Side-chain swaps in a minibinder against a TNase-like protein

The target is the TNase-like domain-containing protein of Abyssogena phaseoliformis symbiont OG214, or possibly one domain of it.

Target sequence: MQMRIAGIDTPEIRQKCSKTKFQVIDCGRLSKNYLKQTLQNLPGELLIEPIGIDHYNRVLVRVYKGGVNIGKLMVEVGMAFSYKDTYRKEEELAKEDKSGFWDFYTPPIEPYKWRKKYK

Starting minibinder: MYEEVFEELERDFREKFPRSSLRFLEWIRAVLNSDDGGKKKKKRVAFFYRRFPRRVKHIFSKYFRRLMDILSR

Structure prediction before any mutation:
């Protein structure tokens, strides 16, 4: 069963970005690994709240760990984009602080634009 | 004990980055207040510290060392 965290848009698994001038990496994998490690390192109970099913039969969820909203966290640390206005303030602060992939030589483009270009 | 370090860190951070989020500090505090042993707390604090934005990591570095010392007691 595949799940999608509500309110965010993460780089696709094959979506590339340039960490440095000389180092191209898989930003989708980066974001996925960060999420996994964050859930492993935050204390407290994991709560997954299903809120719907998207067009591709993925379960849309809100995820909390010890009361911490994980979708919001991913945007705050520069590992996900805000979906529309959901976490726009958090995304702007992440860009300003150069958090996560916002510190990269070339950050990933918006995943929805990438999907349209590379289907 | 950790509260004193956090009060100093928060004040210093706010002076230098008034628009930045303090939620990174909340995550560190959550680890410190957990029921985990000191060794696991050290590992988890280091995990979040390594992922701080580069701009703020410089300020946090001396507080990180103080936290590591406290957790080693």
């Amino acid at each position: 069963m595949q799940m999608r965290i509500a309110g965010i848009d993460t780089p696709e698994i094959r979506q590339k970005c340039s960490k440095t001038k000389f180092q191209v990496i898989d930003c989708g994998r980066l974001s996925k690994n960060y999420l996994k490690q964050t859930l492993q390192n935050l204390p407290g109970e994991l709560l997954i709240e299903p809120i719907g099913i998207d067009h591709y039969n993925r379960v849309l969820v809100r995820v909390y760990k010890g009361g911490v909203n994980i979708g919001k966290l991913m945007v705050e640390v520069g590992m996900a984009f805000s979906y529309k206005d959901t976490y726009r303030k958090e995304e702007e602060l992440a860009k300003e602080d150069k958090s996560g992939f916002w510190d990269f030589y070339t950050p990933p483009i918006e995943p929805y634009k990438w999907r349209k270009k590379y289907k | 004990m950790y509260e004193e370090v956090f009060e100093e860190l928060e004040r210093d951070f706010r002076e230098k980055f008034p628009r930045s989020s303090l939620r990174f500090l909340e995550w560190i505090r959550a680890v410190l207040n957990s029921d985990d042993g000191g060794k696991k707390k050290k590992k988890r604090v280091a995990f979040f510290y390594r992922r701080f934005p580069r701009r703020v990591k410089h300020i946090f570095s001396k507080y990180f060392r103080r936290l590591m010392d406290i957790l080693s007691r």

None of these binders has been made or assayed, so every structure and every effect on binding is a computed prediction.

The first design carries F47M and is expected to be a weaker binder than the starting sequence, which remains the baseline. Phe47, in the binder's third helix, lies against the target's Gln37, Thr38 and Asn41. With methionine there, no reliable binding arrangement emerges. A flexible chain, although hydrophobic, may replace a flat ring poorly on this surface.

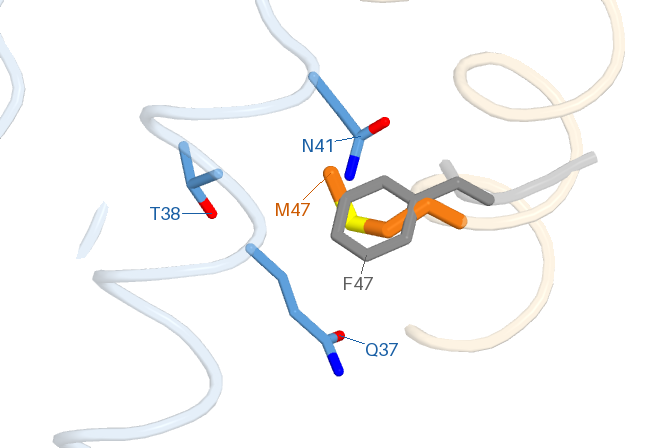
F47M with target Gln37, Thr38 and Asn41, showing the old side chain in gray, the new one in orange and target residues in blue. Only one of the repeated predictions is pictured each time, with dashes for its possible hydrogen bonds; the description keeps to bonds found in a majority of the models.

With R23H+F47H, the design is expected to bind about as well as the baseline, and neither swap is kept. In the second helix, His23 still touches target Glu76 but gives up arginine's salt bridge to it, along with an unfavorable proximity to target Lys72. His47 holds target Gln37 and Asn41 but not Thr38. Binder Phe24 and Arg44 also lose contacts. Histidine's ring may stand in for phenylalanine's, though the paired swaps could mask each other.

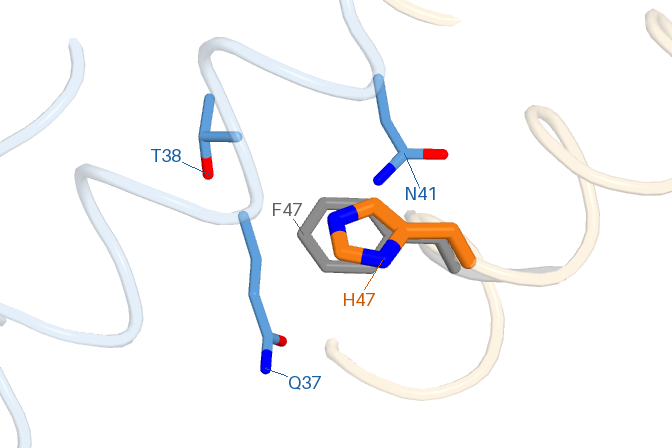
F47H with target Gln37, Thr38 and Asn41.

A30L is expected to make a stronger binder and becomes the baseline. Ala30, in the second helix, only grazes the target's Pro43, whereas leucine reaches far enough to pack against it. Covering more of the nonpolar proline ring is the likely source of the gain.

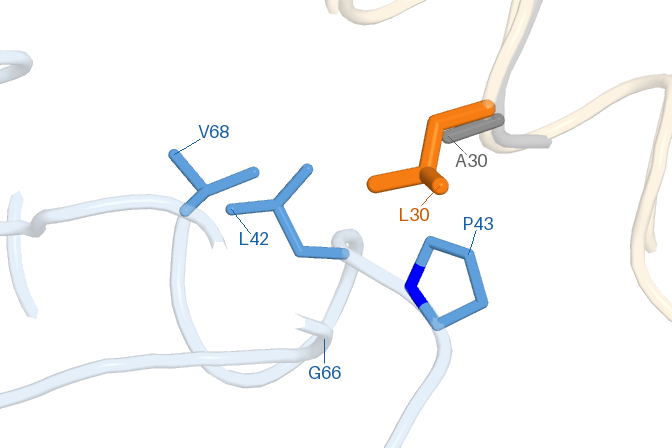
A30L with target Leu42, Pro43, Gly66 and Val68.

The R44I design is expected to be a much weaker binder and is dropped. Arg44, in the third helix, hydrogen-bonds to the backbone of target Gln40 and rests on Asn41. Isoleucine's side chain cannot donate a hydrogen bond, which may be why the complex can no longer be modelled with confidence.

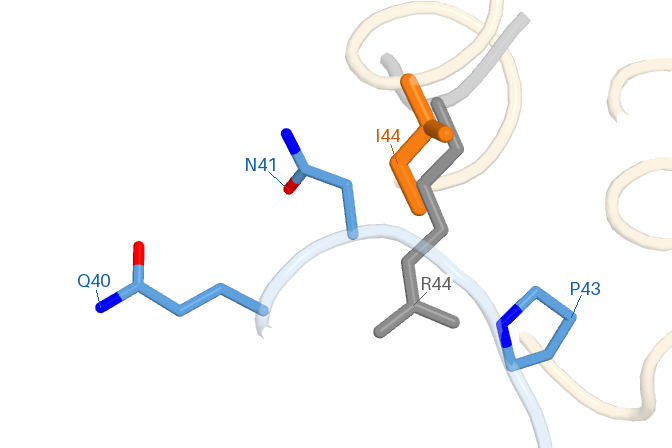
R44I with target Gln40, Asn41 and Pro43.

For R44I+R55K, the expectation is again a much weaker binder, and the baseline stands. Arg55, in the fourth helix, hydrogen-bonds to the backbone of target Glu96 and packs against Asp97. The variant has no dependable placement on the target, but R44I does that by itself, so little is learned about lysine at 55.

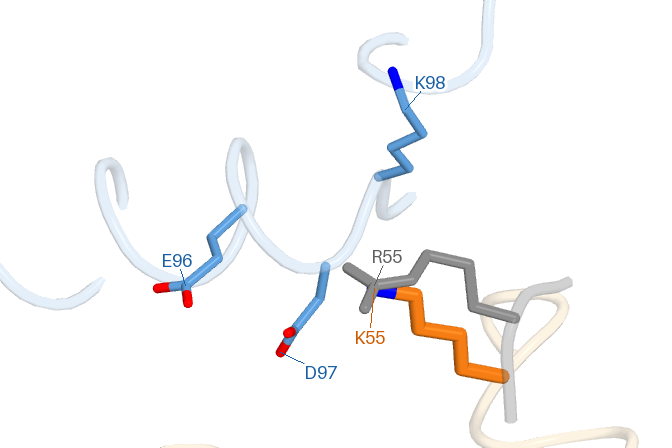
R55K with target Glu96, Asp97 and Lys98.

F48Y is expected to give a far weaker binder and is set aside. Phe48, in the third helix, sits against the target's Asn41 and Leu42. Tyrosine adds only a hydroxyl, yet the model no longer settles on a binding mode. The site may have neither room nor a partner for a polar group.

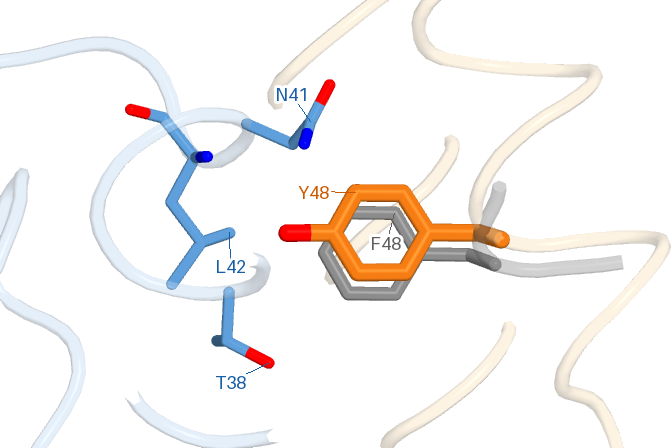
F48Y with target Thr38, Asn41 and Leu42.

A much weaker binder is expected from L30Q+R55E, which is not kept. The model cannot place this design reliably. Gln30 makes the contact with target Pro43 polar, while Glu55 puts a negative charge where arginine met the acidic target residues Glu96 and Asp97. Either swap could be responsible.

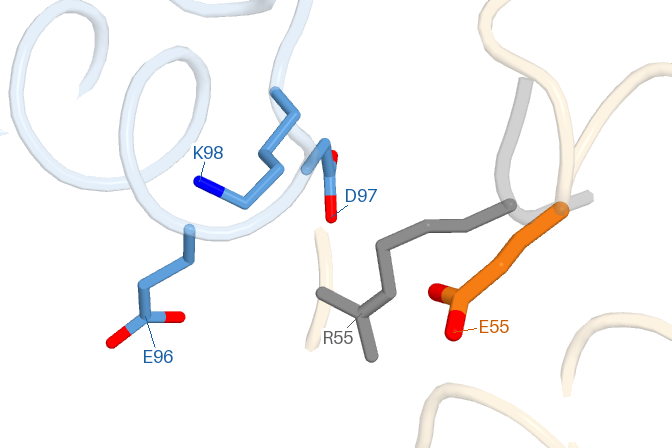
R55E, laid onto the earlier design's pose, with target Glu96, Asp97 and Lys98.

With V31T, the design is expected to be a far weaker binder, leaving the baseline as it is. Val31, in the second helix, packs on target Pro43, and the threonine variant yields no trustworthy complex. The two side chains are nearly the same shape, so trading a methyl for a hydroxyl probably matters through polarity.

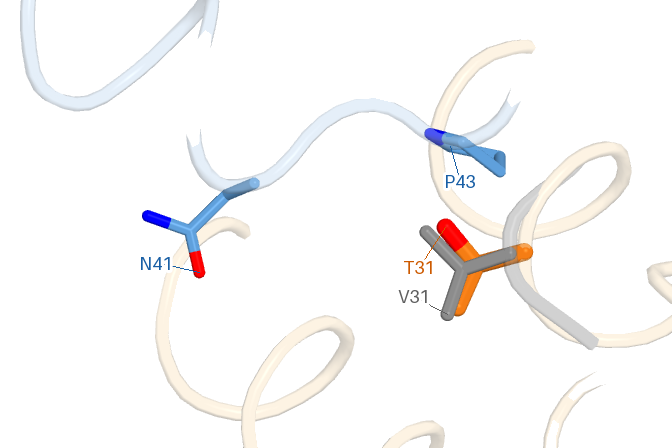
V31T with target Asn41 and Pro43.

S72R is expected to leave binding about the same and is not adopted. Near the end of the binder's fourth helix, neither serine nor arginine makes a lasting contact with the target, so the added charge has no evident partner.

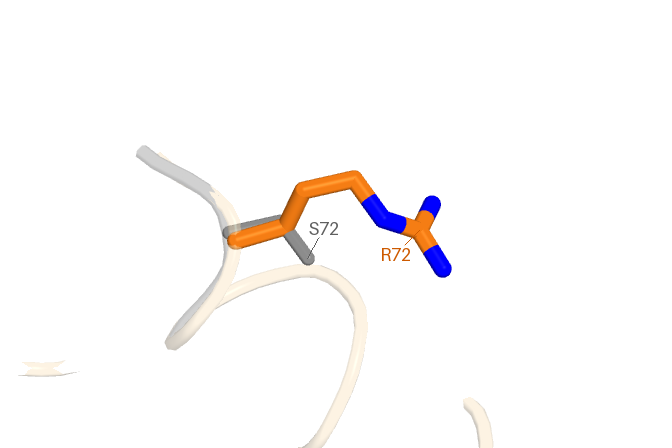
S72R, with no target residue close enough to be drawn.

The K43R+R51G design is expected to be a stronger binder and takes over as the baseline. Both swaps lie in the third helix. Residue 43 merely brushes target Asn41 before and after. Gly51 gives up arginine's packing on target Tyr34 and its hydrogen bond to Gln37, but binder Phe47 now reaches Tyr34. Removing the long side chain may let the ring settle there, although neither swap can be credited alone.

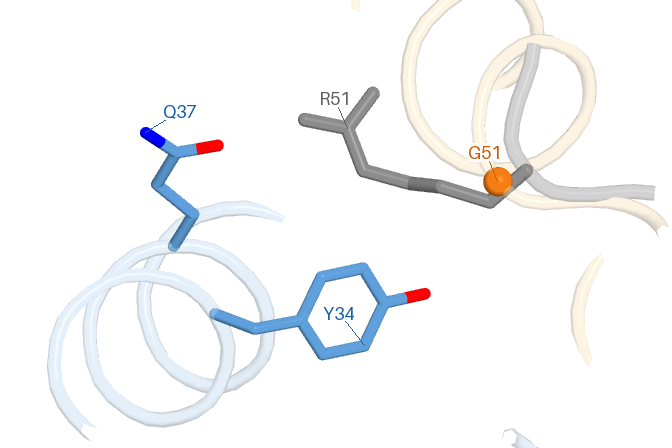
R51G with target Tyr34 and Gln37.

F60I is also expected to be a stronger binder, and it is carried forward. Residue 60, in the fourth helix, has no persistent target contact in either form. Elsewhere, binder Ser21 gains packing on target Leu93 and a backbone hydrogen bond to Asp97, while binder Pro53 leaves target Ser99. Binder Arg23 moves away from target Lys72, and Arg44 approaches target Lys65. The effect appears indirect, perhaps through the packing of the binder's own helices.

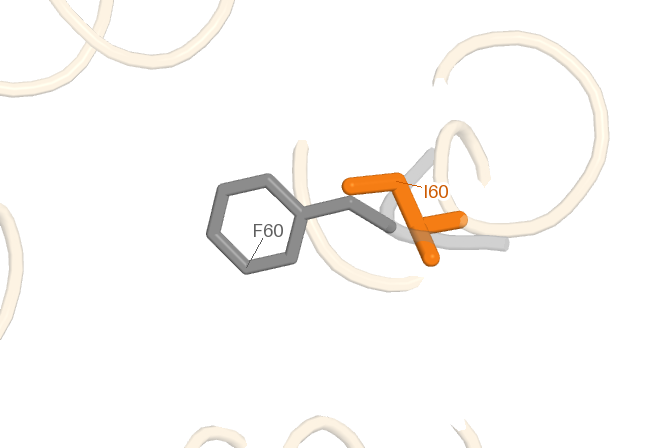
F60I, with no target residue close enough to be drawn.

S34A is expected to produce a much weaker binder and is discarded. Ser34, in the loop after the second helix, touches target Pro43, and with alanine the binder's position becomes uncertain. That contact hardly explains so large a loss; the hydroxyl may help shape the loop.

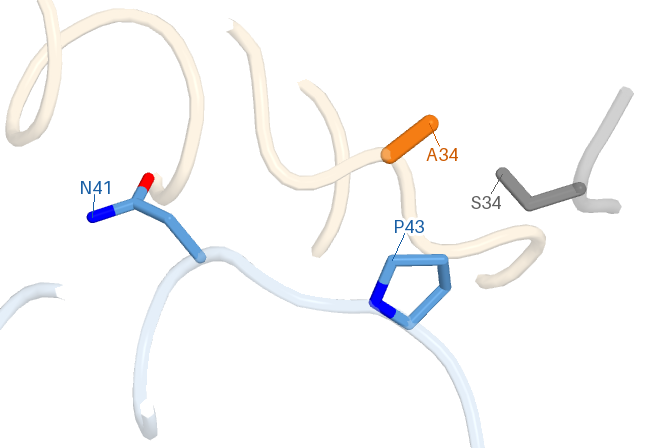
S34A, laid onto the earlier design's pose, with target Asn41 and Pro43.

On the present baseline, R44I is once more expected to be a far weaker binder and is rejected. This time a complex forms in the model. Ile44 still packs on target Asn41 and avoids the like charge of Lys65, but arginine's hydrogen bonds to the backbone of Gln40 and Asn41 are gone. Binder Ser21 also loses its contacts, and Trp27 leaves target Leu42. Packing alone seems insufficient at 44.

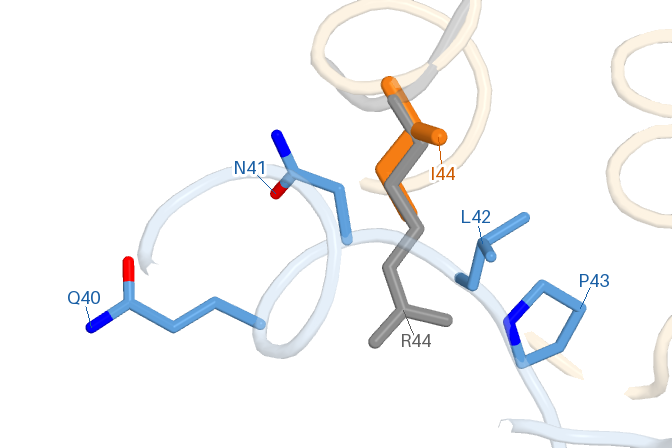
R44I with target Gln40, Asn41, Leu42 and Pro43.

From S20T+W27T a stronger binder is expected, and it becomes the baseline. In the loop before the second helix, Thr20 keeps serine's hydrogen bond to target Asp97 and adds packing against it. Trp27 had spanned target Leu42, Val68, Leu73, Glu76 and Val77, of which Thr27 retains only Leu42. Binder Arg23 now covers Val68 and Leu73, though it nears Lys72 again and binder Ser21 loses its contacts. Arginine's aliphatic stem may partly replace the tryptophan, but the contributions of the two swaps cannot be separated.

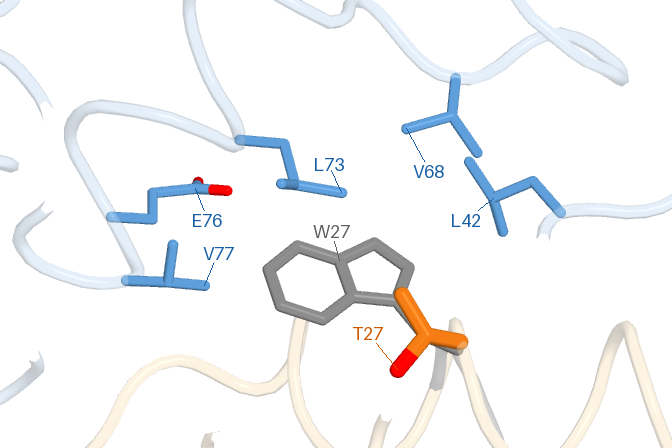
W27T with target Leu42, Val68, Leu73, Glu76 and Val77.

R44E+P53A is expected to be a much weaker binder, so the baseline is unchanged. Glu44 touches target Asn41 but cannot donate arginine's hydrogen bonds to the target backbone. In the loop before the fourth helix, Ala53 only skims target Asp97, where proline packed, and neighboring Arg54 loses its packing on target Asp103. The result agrees with a need for a donor at 44, though P53A may share the cost.

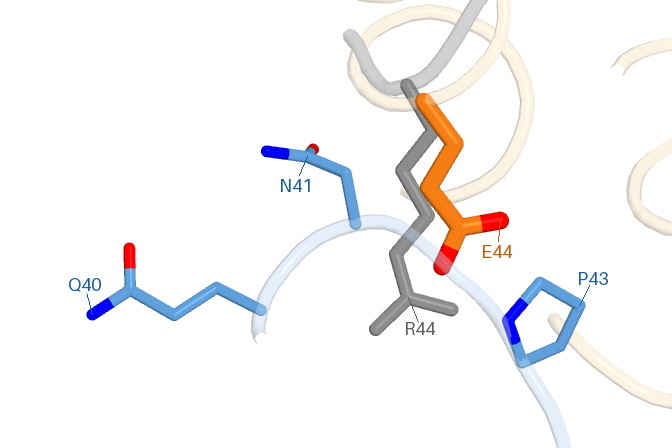
R44E with target Gln40, Asn41 and Pro43.

With F48E, a weaker binder is expected, and phenylalanine stays. The ring packs on target Thr38, Asn41 and Leu42, whereas glutamate finds no stable contact. Other contacts shift, and binder Thr20 loses its hydrogen bond to target Asp97. Together with the tyrosine result, this suggests that position 48 needs a wholly nonpolar side chain.

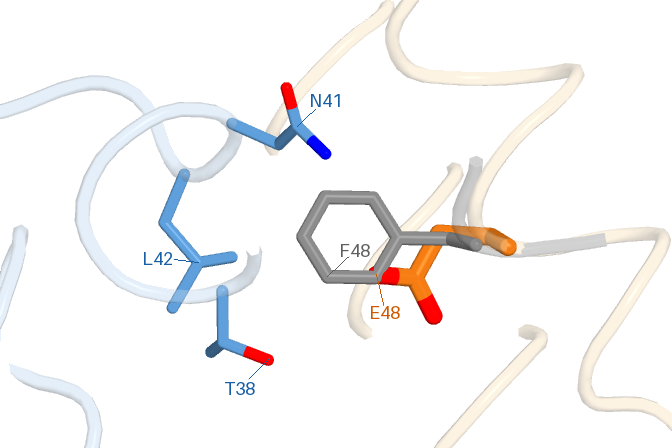
F48E with target Thr38, Asn41 and Leu42.

The E26D design is expected to be neither a stronger nor a weaker binder and is not retained. Glu26, in the second helix, scarcely reaches target Val68, and the shorter aspartate keeps the charge while losing only that marginal contact.

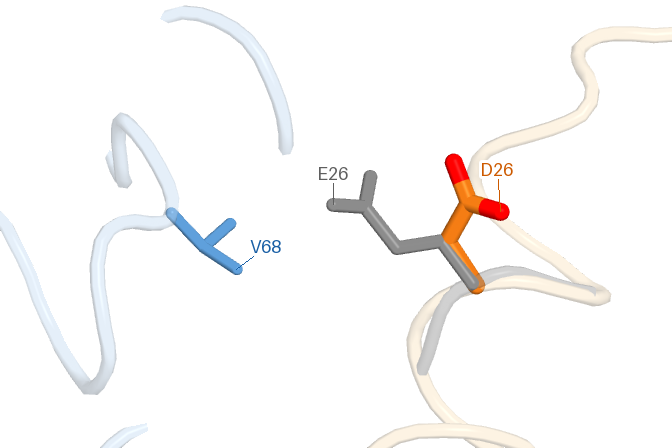
E26D with target Val68.

F47Q is expected to give a weaker binder and is left behind. Gln47 packs on target Gln37 and hydrogen-bonds to it, but abandons Tyr34, Thr38 and Asn41, which phenylalanine also covered. The new bond apparently does not repay the loss of a broad, flat surface, in keeping with the methionine result.

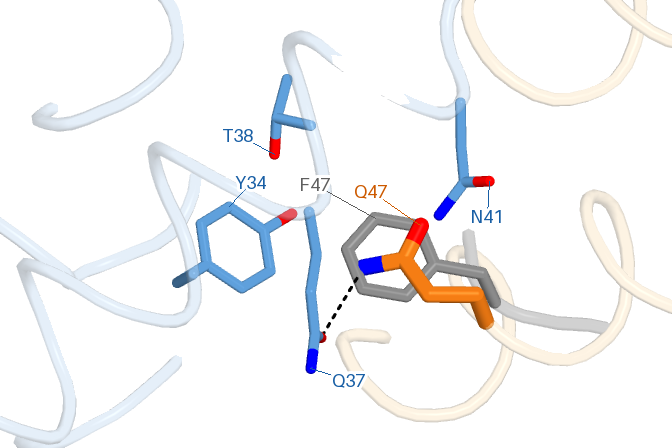
F47Q with target Tyr34, Gln37, Thr38 and Asn41.

For S21N+R23A, binding is expected to be about the same, and the baseline is kept. In the loop where Ser21 made only glancing contact, Asn21 hydrogen-bonds to the backbone of target Glu76 and Glu90 and packs on Glu76 and Leu93. Ala23 still touches Glu76 and removes the like charge near target Lys72, but loses the salt bridge and the packing on Val68 and Leu73. Binder Thr27 picks up Leu73. These gains and losses may cancel.

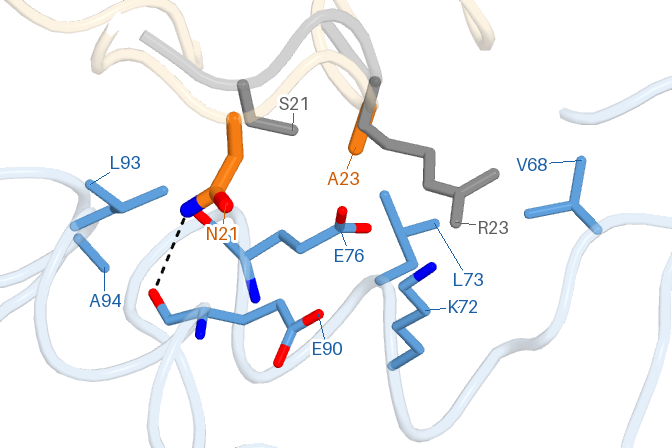
S21N+R23A with target Val68, Lys72, Leu73, Glu76, Glu90, Leu93 and Ala94.

The best design overall carries S20T+W27T+A30L+K43R+R51G+F60I. It is expected to be a much stronger binder than the starting sequence, and its interface is modelled with confidence.

Final minibinder: MYEEVFEELERDFREKFPRTSLRFLETIRLVLNSDDGGKKKKRRVAFFYRGFPRRVKHIISKYFRRLMDILSR

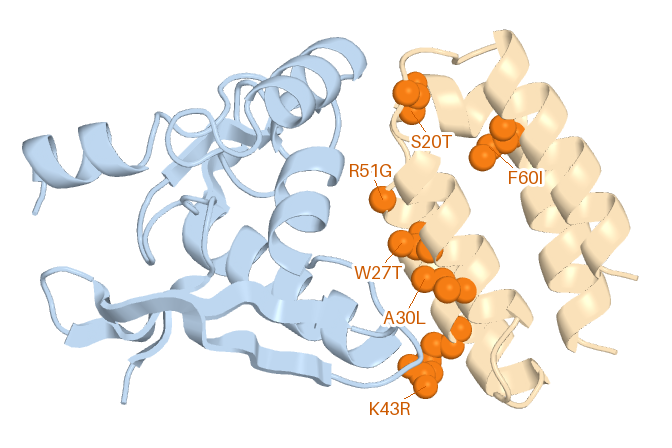
The whole final complex, with the target in pale blue, the binder in pale orange and side chains that differ from the start as orange spheres.

Against the target's stretch from Tyr34 to Pro43, the predictions favor a ring at binder position 47, best supported for phenylalanine, and a nonpolar phenylalanine at 48. They favor arginine at 44, donating hydrogen bonds to the backbone of target Gln40 and Asn41, and leucine at 30, valine at 31 and serine at 34 around target Pro43. On the target's acidic side, the favored design pairs binder Arg19 with Glu96, Arg23 with Glu76, Arg54 with Asp103 and Arg55 with Asp97, which binder Thr20 and Pro53 also touch. None of these last positions is varied alone, and Arg23 appears replaceable alongside other swaps.

Small residues suffice at binder positions 27 and 51 in the combinations tried, and isoleucine is favored at 60, away from the interface, while the swaps at 26 and 72 make little difference. The predictions argue against polar groups at 31 and 48, flexible chains in place of the ring at 47, removal of the hydroxyl at 34, and any side chain at 44 that cannot donate a hydrogen bond.